# Fitting a Nanobody to a TetR Family Protein

We start with a nanobody modelled against a TetR family transcriptional regulator C-terminal domain-containing protein from Streptomyces.

Target: MDMIGDNLCRPGFRGCGFLNAAAEYPDPTHRVRVRIAEHRRWFHGVLRAVVRDAGHPDPERVARTLVVLRDGAMVGGYLDDPRAIRATLREAAENLLTS

Starting nanobody: QVQLVESGGGLVQAGGSLRLSCAVSGRTSLLIGLGWFRQAPGKEREFVATIIRADDSTLYADSVKGRFTISRDTAKNMVFLQMNSLKIEDTALYYCAVEGFLLATPHMTVSTVDYWGQGTQVTVSS

Here is the predicted structure of the unmutated complex.
């Protein structure tokens, strides 16, 4: 369980281990799904905090959008060119902070 | 895009103390985790400590717990490692490391680091 988040969700790879594990366990009360949800709440929370500290007036919305972009980059890095996807994600995230 | 400059390394006797500093500059808005790794000759780079920007929560390698303290100065974008009760086995090249939002996890690893410093040498003598 603990190694899923540490080793499997990296862009430019063969997808995200959290996404693959979630597809294998459709019941959201399964302990794998609970661990994934805990990690995603942590991730969203830290993003909200750093966006707020950067001075954005709507840190909750920006953080949710960043999570969506990250999820897309994990799929894009699996299916397409991970270097290009990483660069695109960084540009999109920077533009979002100034919107 | 992000630059990391370490300082504060040097030669120190066992039982002594050093304080490492890391100046972080560039596009820092979405950096999530800041930390320190070390590499002794012939060994792989290993985790030492991390601090999360959101809440200043910290995590330490077992080998340094109680002896090392990570901290930061948000106004100056500085990260520090206070190293007390130094042992000969702490001898290594110490690297500042940061995680951006894309790779961030609660447990910083070599594979989740986006940017590395050049390292500062710490040598502990008997």

Residues are numbered sequentially along each chain, not by an antibody scheme. Every structure here, and every gain, loss or tie, is a computed estimate rather than a measurement.

The nanobody sits mostly on helices. In CDR1, L30 lies against the target's L66, A93 and L97, and I32 against V46 and V50. From CDR2, R53 meets the target's V50 and A54 meets V46. In CDR3, F101 nestles among the target's L47, L66, L89 and A93, while L102 touches P11, M74, R86 and L89 and makes a backbone hydrogen bond to R70. The binder's P106 rests on the target's W42, and L103 and S111 reach a target loop at R10.

Each step changes the baseline, our best design so far.

## 1. A104->N, P106->G, D114->N

Together, these CDR3 swaps are predicted to diminish binding sharply. In the baseline, A104 grazes the target's H39, W42, F43 and R70, P106 leans on W42, and D114 skims R90. The variant finds no reliable pose. A polar group beside aromatic rings could be costly, as could a floppier loop, but we cannot separate the causes.

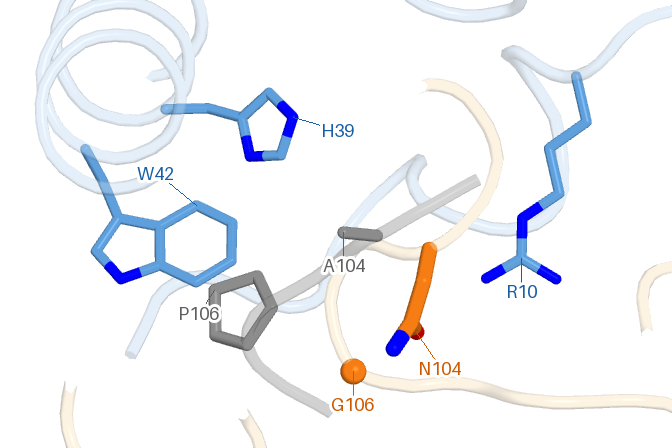
A104->N and P106->G near the target's R10, H39 and W42, with old side chains gray, new ones orange and target residues blue. Dashes in these pictures mark polar contacts in a single prediction; the text counts only contacts that most of the models share.

## 2. F101->W

This swap is predicted to boost binding. Tryptophan keeps phenylalanine's contacts with the target's L47, L66, L89 and A93 and adds R70, so the larger ring probably fills this mostly hydrophobic pocket better. The binder's A104 also settles onto the target's W42, although L102 loses its hydrogen bond to R70 and its contact with M74. We carry W101 forward.

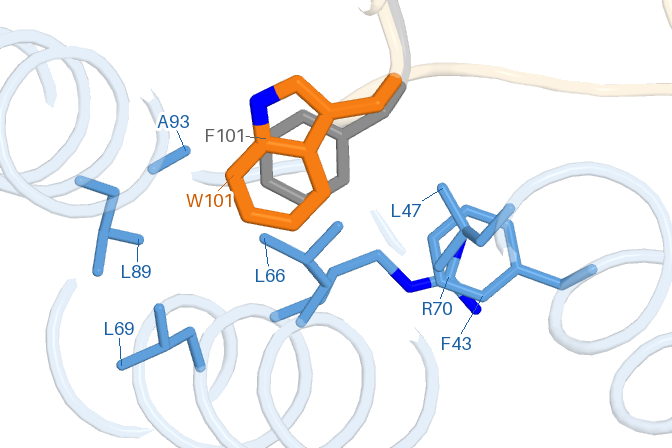
F101->W among the target's F43, L47, L66, R70, L89 and A93.

## 3. P106->R

Predicted binding stays about level. Arginine still lies on the target's W42, adding a salt bridge to D2 and a hydrogen bond to the E38 backbone. Elsewhere, the binder's L102 regains its hydrogen bond, but R53 and A104 lose their packing. The gains and losses may cancel, and the baseline stands.

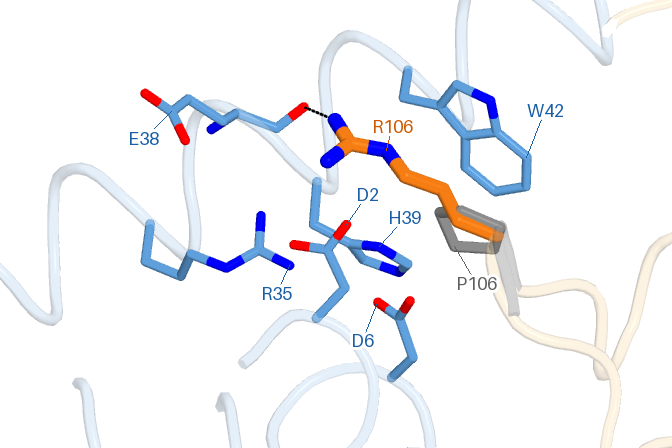
P106->R with the target's D2, E38 and W42.

## 4. L30->I

We expect this CDR1 swap to hurt. Both side chains touch the target's A93 and L97, and the binder's L102 even recovers its hydrogen bond, so the contacts offer no explanation. Isoleucine branches closer to the backbone, which may suit this spot less well. Leucine stays.

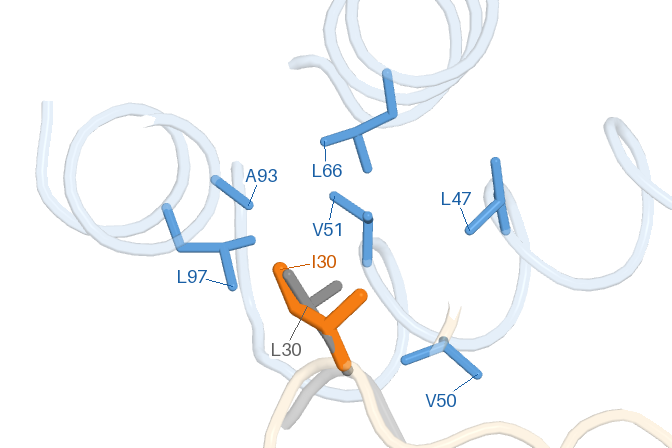
L30->I beside the target's L66, A93 and L97.

## 5. E99->Q, L102->I, P106->R

This combination is expected to help. Position 99 has no lasting target contact either way. I102 keeps the target's L89 and trades packing on R70 and R86 for a backbone hydrogen bond to R70. R106 lies on the target's W42, now joined by the binder's I32 and I52, while L30 leaves the target's A93 and R53 loosens from V50.

Closer packing around W42 may explain the gain, but no single swap earns the credit. All three enter the baseline.

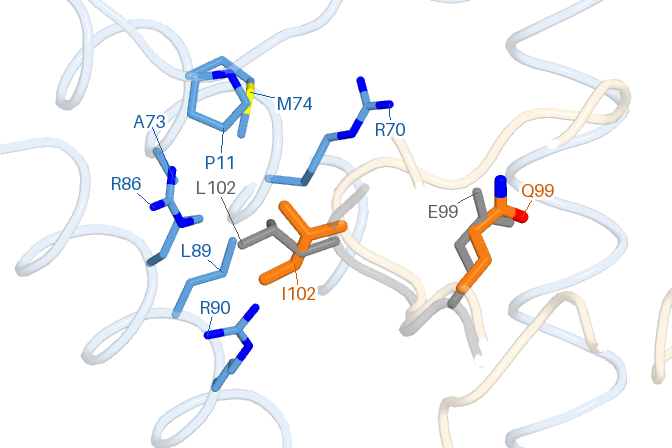
L102->I and E99->Q with the target's R70, R86 and L89.

## 6. S29->L, I102->L, R106->P

The prediction is that these swaps diminish binding. L29 packs on the target's A54 and L97, which serine only brushes. L102 keeps the hydrogen bond and adds packing on the target's R70 and M74, while P106 still meets W42. The added contacts do not explain the loss, and we keep the baseline.

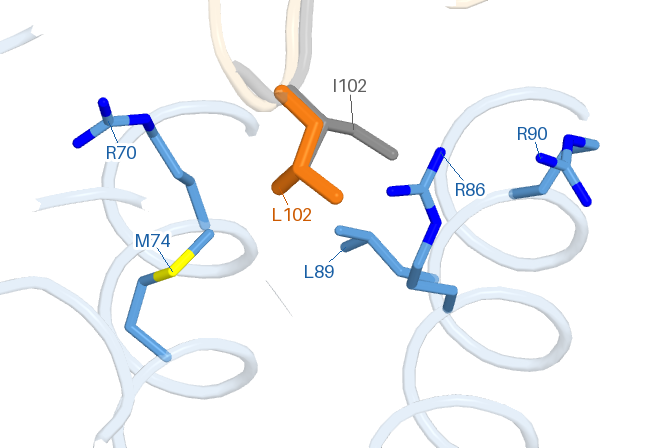
I102->L near the target's R70, M74 and L89.

## 7. R53->T, A104->Y, R106->K

This trio is expected to hurt badly. T53 only grazes the target's V50 and D53, and K106 stays on W42. Y104 keeps alanine's contacts with the target's W42 and F43 and gains a backbone hydrogen bond to R70. However, the binder's I32 and I52 both leave W42. Tyrosine may crowd them out, though the other swaps could contribute.

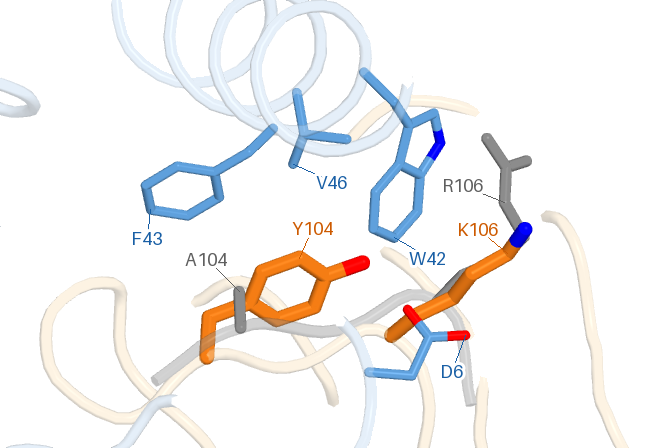
A104->Y and R106->K by the target's W42 and F43.

## 8. I102->S

Serine here is predicted to diminish binding. The backbone hydrogen bond to the target's R70 survives, but contact with L89 gives way to F13, and the binder's L30 slips off the target's L66. A small polar side chain probably cannot replace the hydrophobic packing, so isoleucine remains.

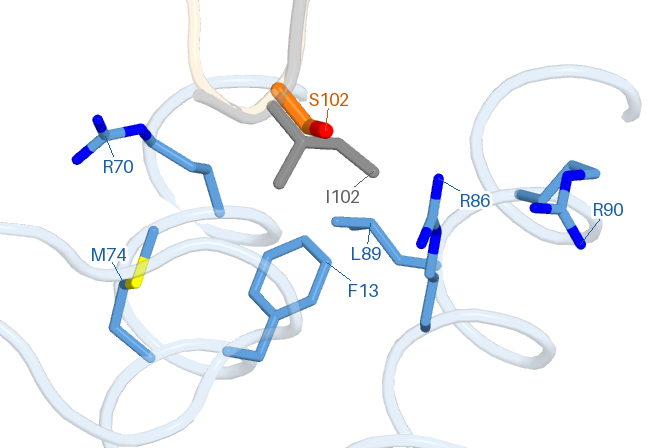
I102->S with the target's F13, R70 and L89.

## 9. A104->H

We expect this lone swap to hurt severely. Histidine adds the target's H39 and R70 to alanine's partners, W42 and F43. The binder's R53 returns to the target's V50, but I32 loses W42. Since asparagine and tyrosine here also appear in heavy predicted losses, the likely lesson is that this niche has little spare room.

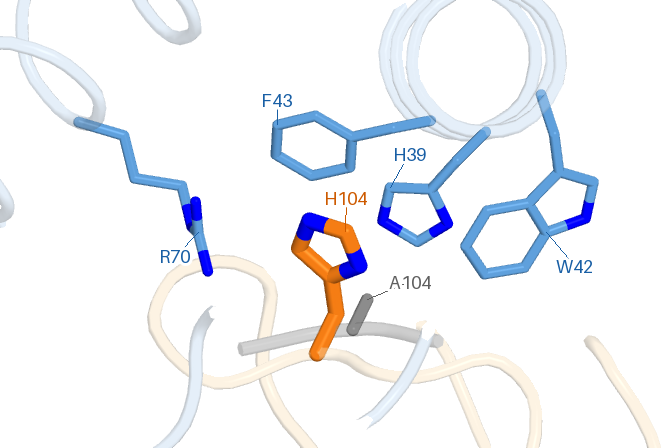
A104->H among the target's H39, W42, F43 and R70.

## 10. L30->R, A54->M, D114->E

A large drop in binding is predicted. R30 forms a salt bridge with the target's E94 and keeps L97, but abandons L66. M54 moves from the target's V46 to A49 and V50, while E114 still only skims R90. The binder's I32 loses the target's V50, and W101 loses L89. The new charge pair apparently cannot repay the disturbed hydrophobic packing.

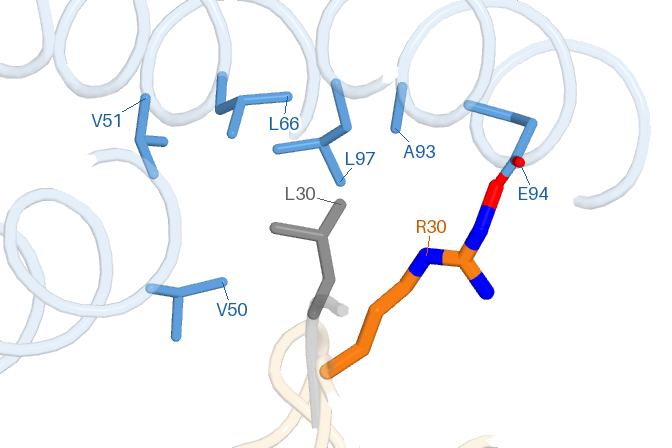
L30->R near the target's L66, E94 and L97.

## 11. S29->R, L103->N, S111->D

These swaps are expected to make little difference. R29 packs on the target's A54 and L97 and pairs with E94, while the binder's D114 pairs with the target's R86. In exchange, N103 loosens from the target's P11, D111 loses serine's hydrogen bonds to N7 and R10, and L30 leaves L66. It looks like an even trade, and the baseline holds.

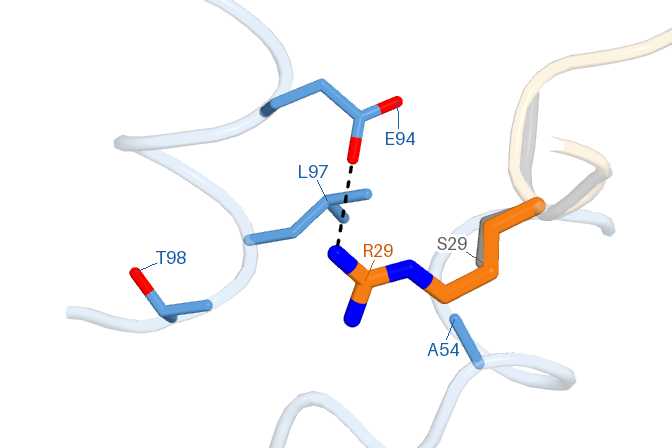
S29->R beside the target's A54, E94 and L97.

## 12. L30->E, T105->R, Y115->S

This set is predicted to diminish binding greatly. R105 keeps threonine's contact with the target's D6 and adds hydrogen bonds to the G5 and D6 backbone. S115 loses a faint touch on the target's R90. E30 gives up the target's L66 and L97, and W101 loses A93. Putting a charge on that hydrophobic patch is a plausible cause, though it is not isolated.

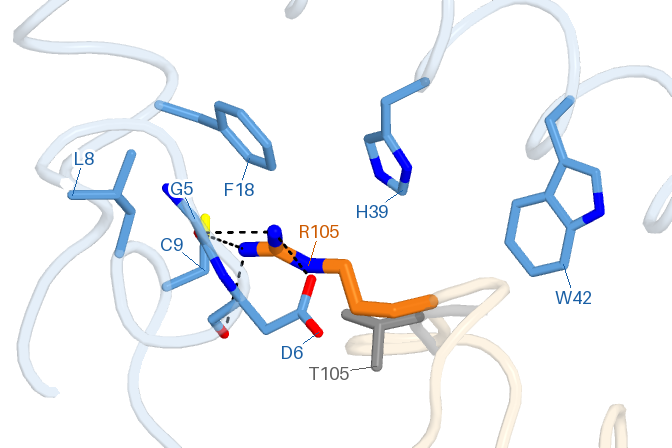
T105->R with the target's G5 and D6.

## 13. W101->P

Proline is expected to hurt a great deal. Tryptophan spans the target's L47, L66, R70, L89 and A93, and without it no dependable pose emerges. Proline probably leaves that pocket empty, and it may also distort CDR3.

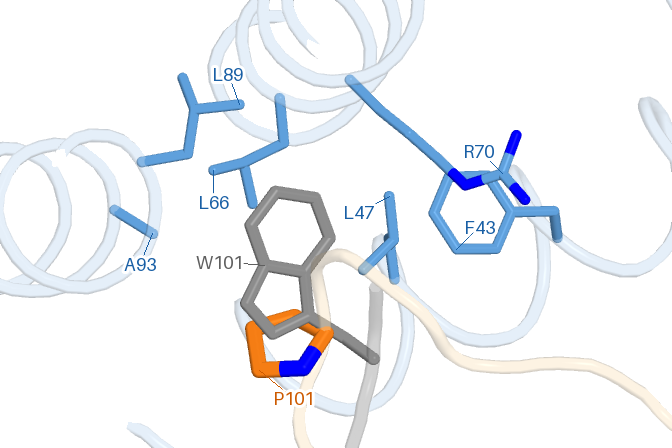
W101->P amid the target's L47, L66, R70, L89 and A93.

## 14. S29->L, I102->L, T109->S

Here the swaps are predicted to diminish binding. As in step 6, L29 gains the target's A54 and L97, and L102 gains packing on R70 and M74. Position 109 makes no lasting contact either way, while the binder's I32 loses the target's W42. Suspicion falls on the two swaps these steps share.

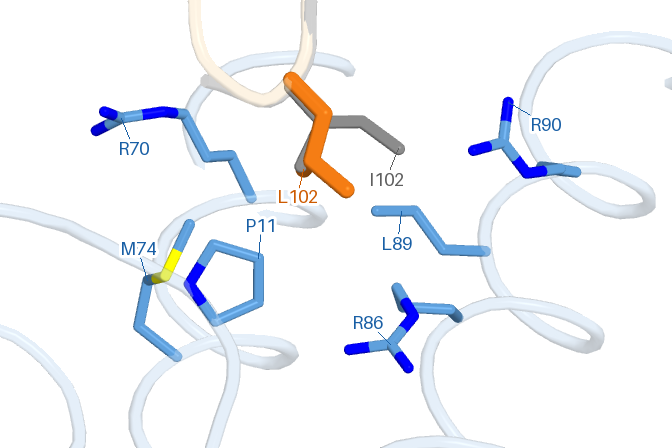
I102->L by the target's R70, M74 and L89.

## 15. I102->L

On its own, this swap leaves predicted binding essentially unchanged. Leucine packs on the target's R70 and R86 instead of L89 and lacks the hydrogen bond. Either hydrophobic residue seems to serve, which points toward L29 in steps 6 and 14, although it is never tested alone. We keep I102.

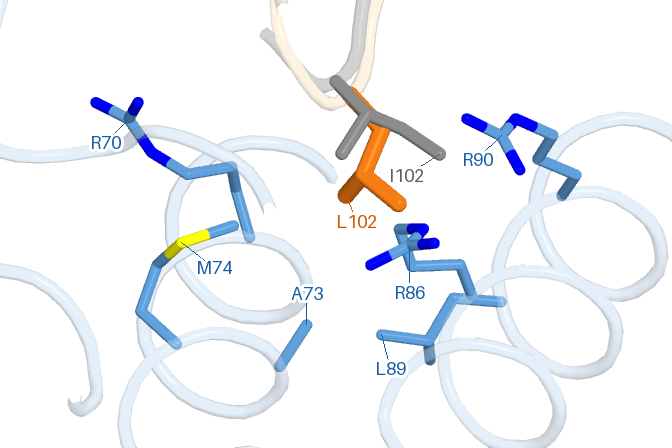
I102->L with the target's R70, R86 and L89.

## 16. S29->R

Arginine is expected neither to help nor to hurt. It again packs on the target's A54 and L97 and forms a salt bridge with E94, while the binder's L30 shifts from the target's L66 to A93. Water competes for exposed charges, which may be why the bridge adds little. Serine stays.

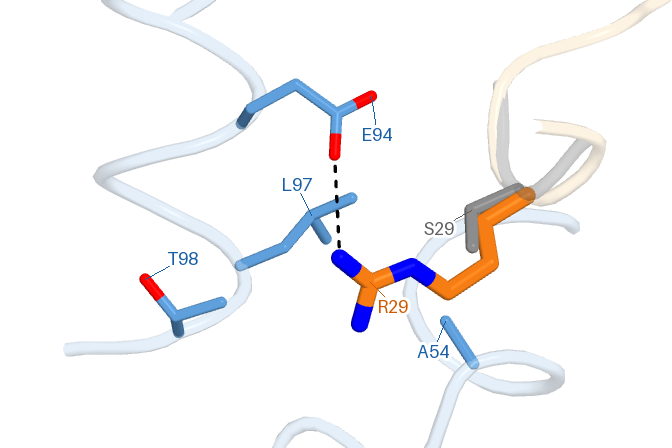
S29->R near the target's A54, E94 and L97.

## 17. I102->V, L103->I, T112->I

Binding is predicted to diminish steeply. In the baseline, I102 engages the target's R70 and L89, L103 rests on P11, and T112 has no lasting contact. The variant cannot be placed with confidence, so contacts cannot tell us why. Even modest swaps may reshape CDR3 when combined.

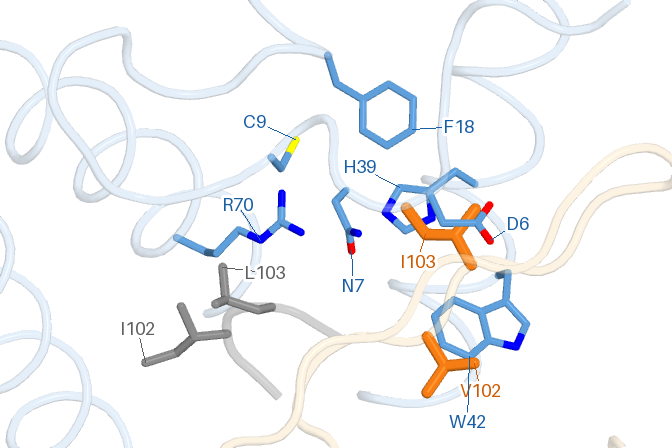
I102->V and L103->I overlaid on the baseline's pose, with the target's D6, N7, W42 and R70.

## 18. I32->K, A54->L, I102->Y

We expect these swaps to hurt heavily, and again no trustworthy pose appears. Lysine brings a charge to where I32 lies on the target's W42, V46 and V50. Leucine adds bulk beside the target's V46, as tyrosine does near R70 and L89. Any of these could be responsible.

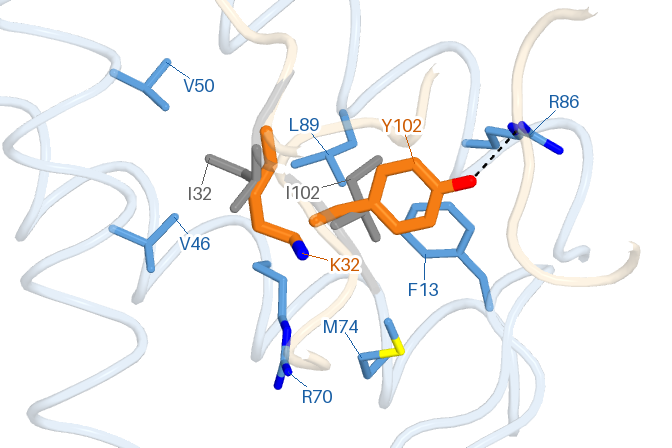
I102->Y and I32->K with the target's V46, V50, R70 and L89.

## 19. H107->K

This swap is predicted to have no clear effect. Both side chains touch the target's D6, and lysine forms no salt bridge with it despite the opposite charges. The baseline is unchanged.

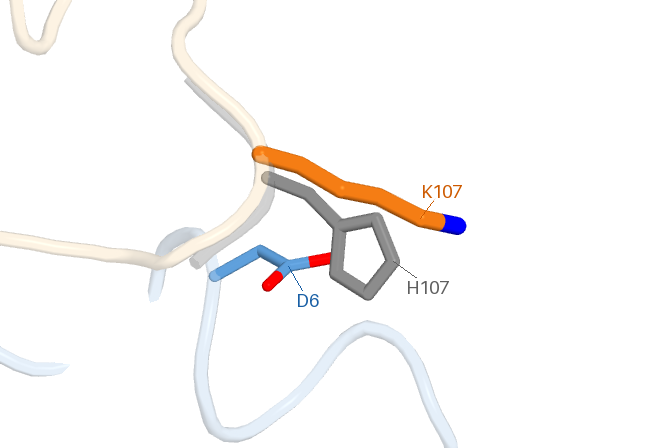
H107->K next to the target's D6.

## The resulting design

The best design comes from step 5 and carries E99->Q, F101->W, L102->I and P106->R. It is predicted to bind far better than the start, with moderate confidence in the modelled interface.

Final nanobody: QVQLVESGGGLVQAGGSLRLSCAVSGRTSLLIGLGWFRQAPGKEREFVATIIRADDSTLYADSVKGRFTISRDTAKNMVFLQMNSLKIEDTALYYCAVQGWILATRHMTVSTVDYWGQGTQVTVSS

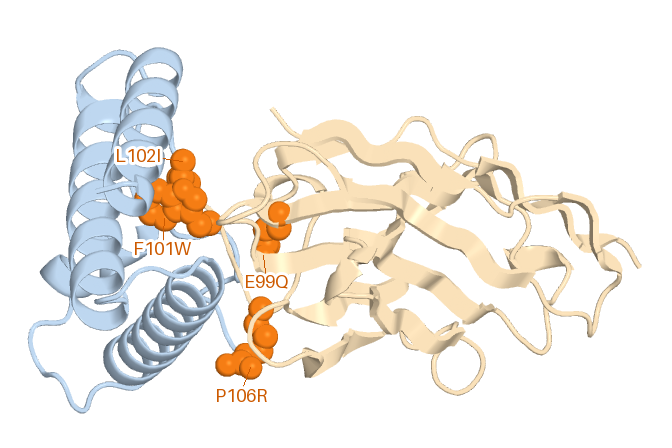
The final complex, with the target pale blue, the binder pale orange and side chains that differ from the start as orange spheres.

## What this target wants

The predictions favor a hydrophobic core built around a large aromatic residue at binder position 101, with tryptophan filling the pocket formed by the target's L47, L66, R70, L89 and A93. Next door, 102 does well with isoleucine or leucine, and 104 with a small alanine against the target's W42 and F43.

The favored design surrounds this core with leucine at 30, on the target's L66 and L97, and with I32, I52 and A54 along the helix bearing the target's W42, V46 and V50. The edges appear more forgiving, with proline or arginine tolerated at 106, histidine or lysine at 107, and serine or arginine at 29.

The predictions argue against proline at 101, serine at 102, bulk at 104 and isoleucine at 30. More tentatively, they disfavor charges at 30 or 32 and leucine at 29. Extra salt bridges bring no clear predicted gain here, so the priority is a snug hydrophobic fit.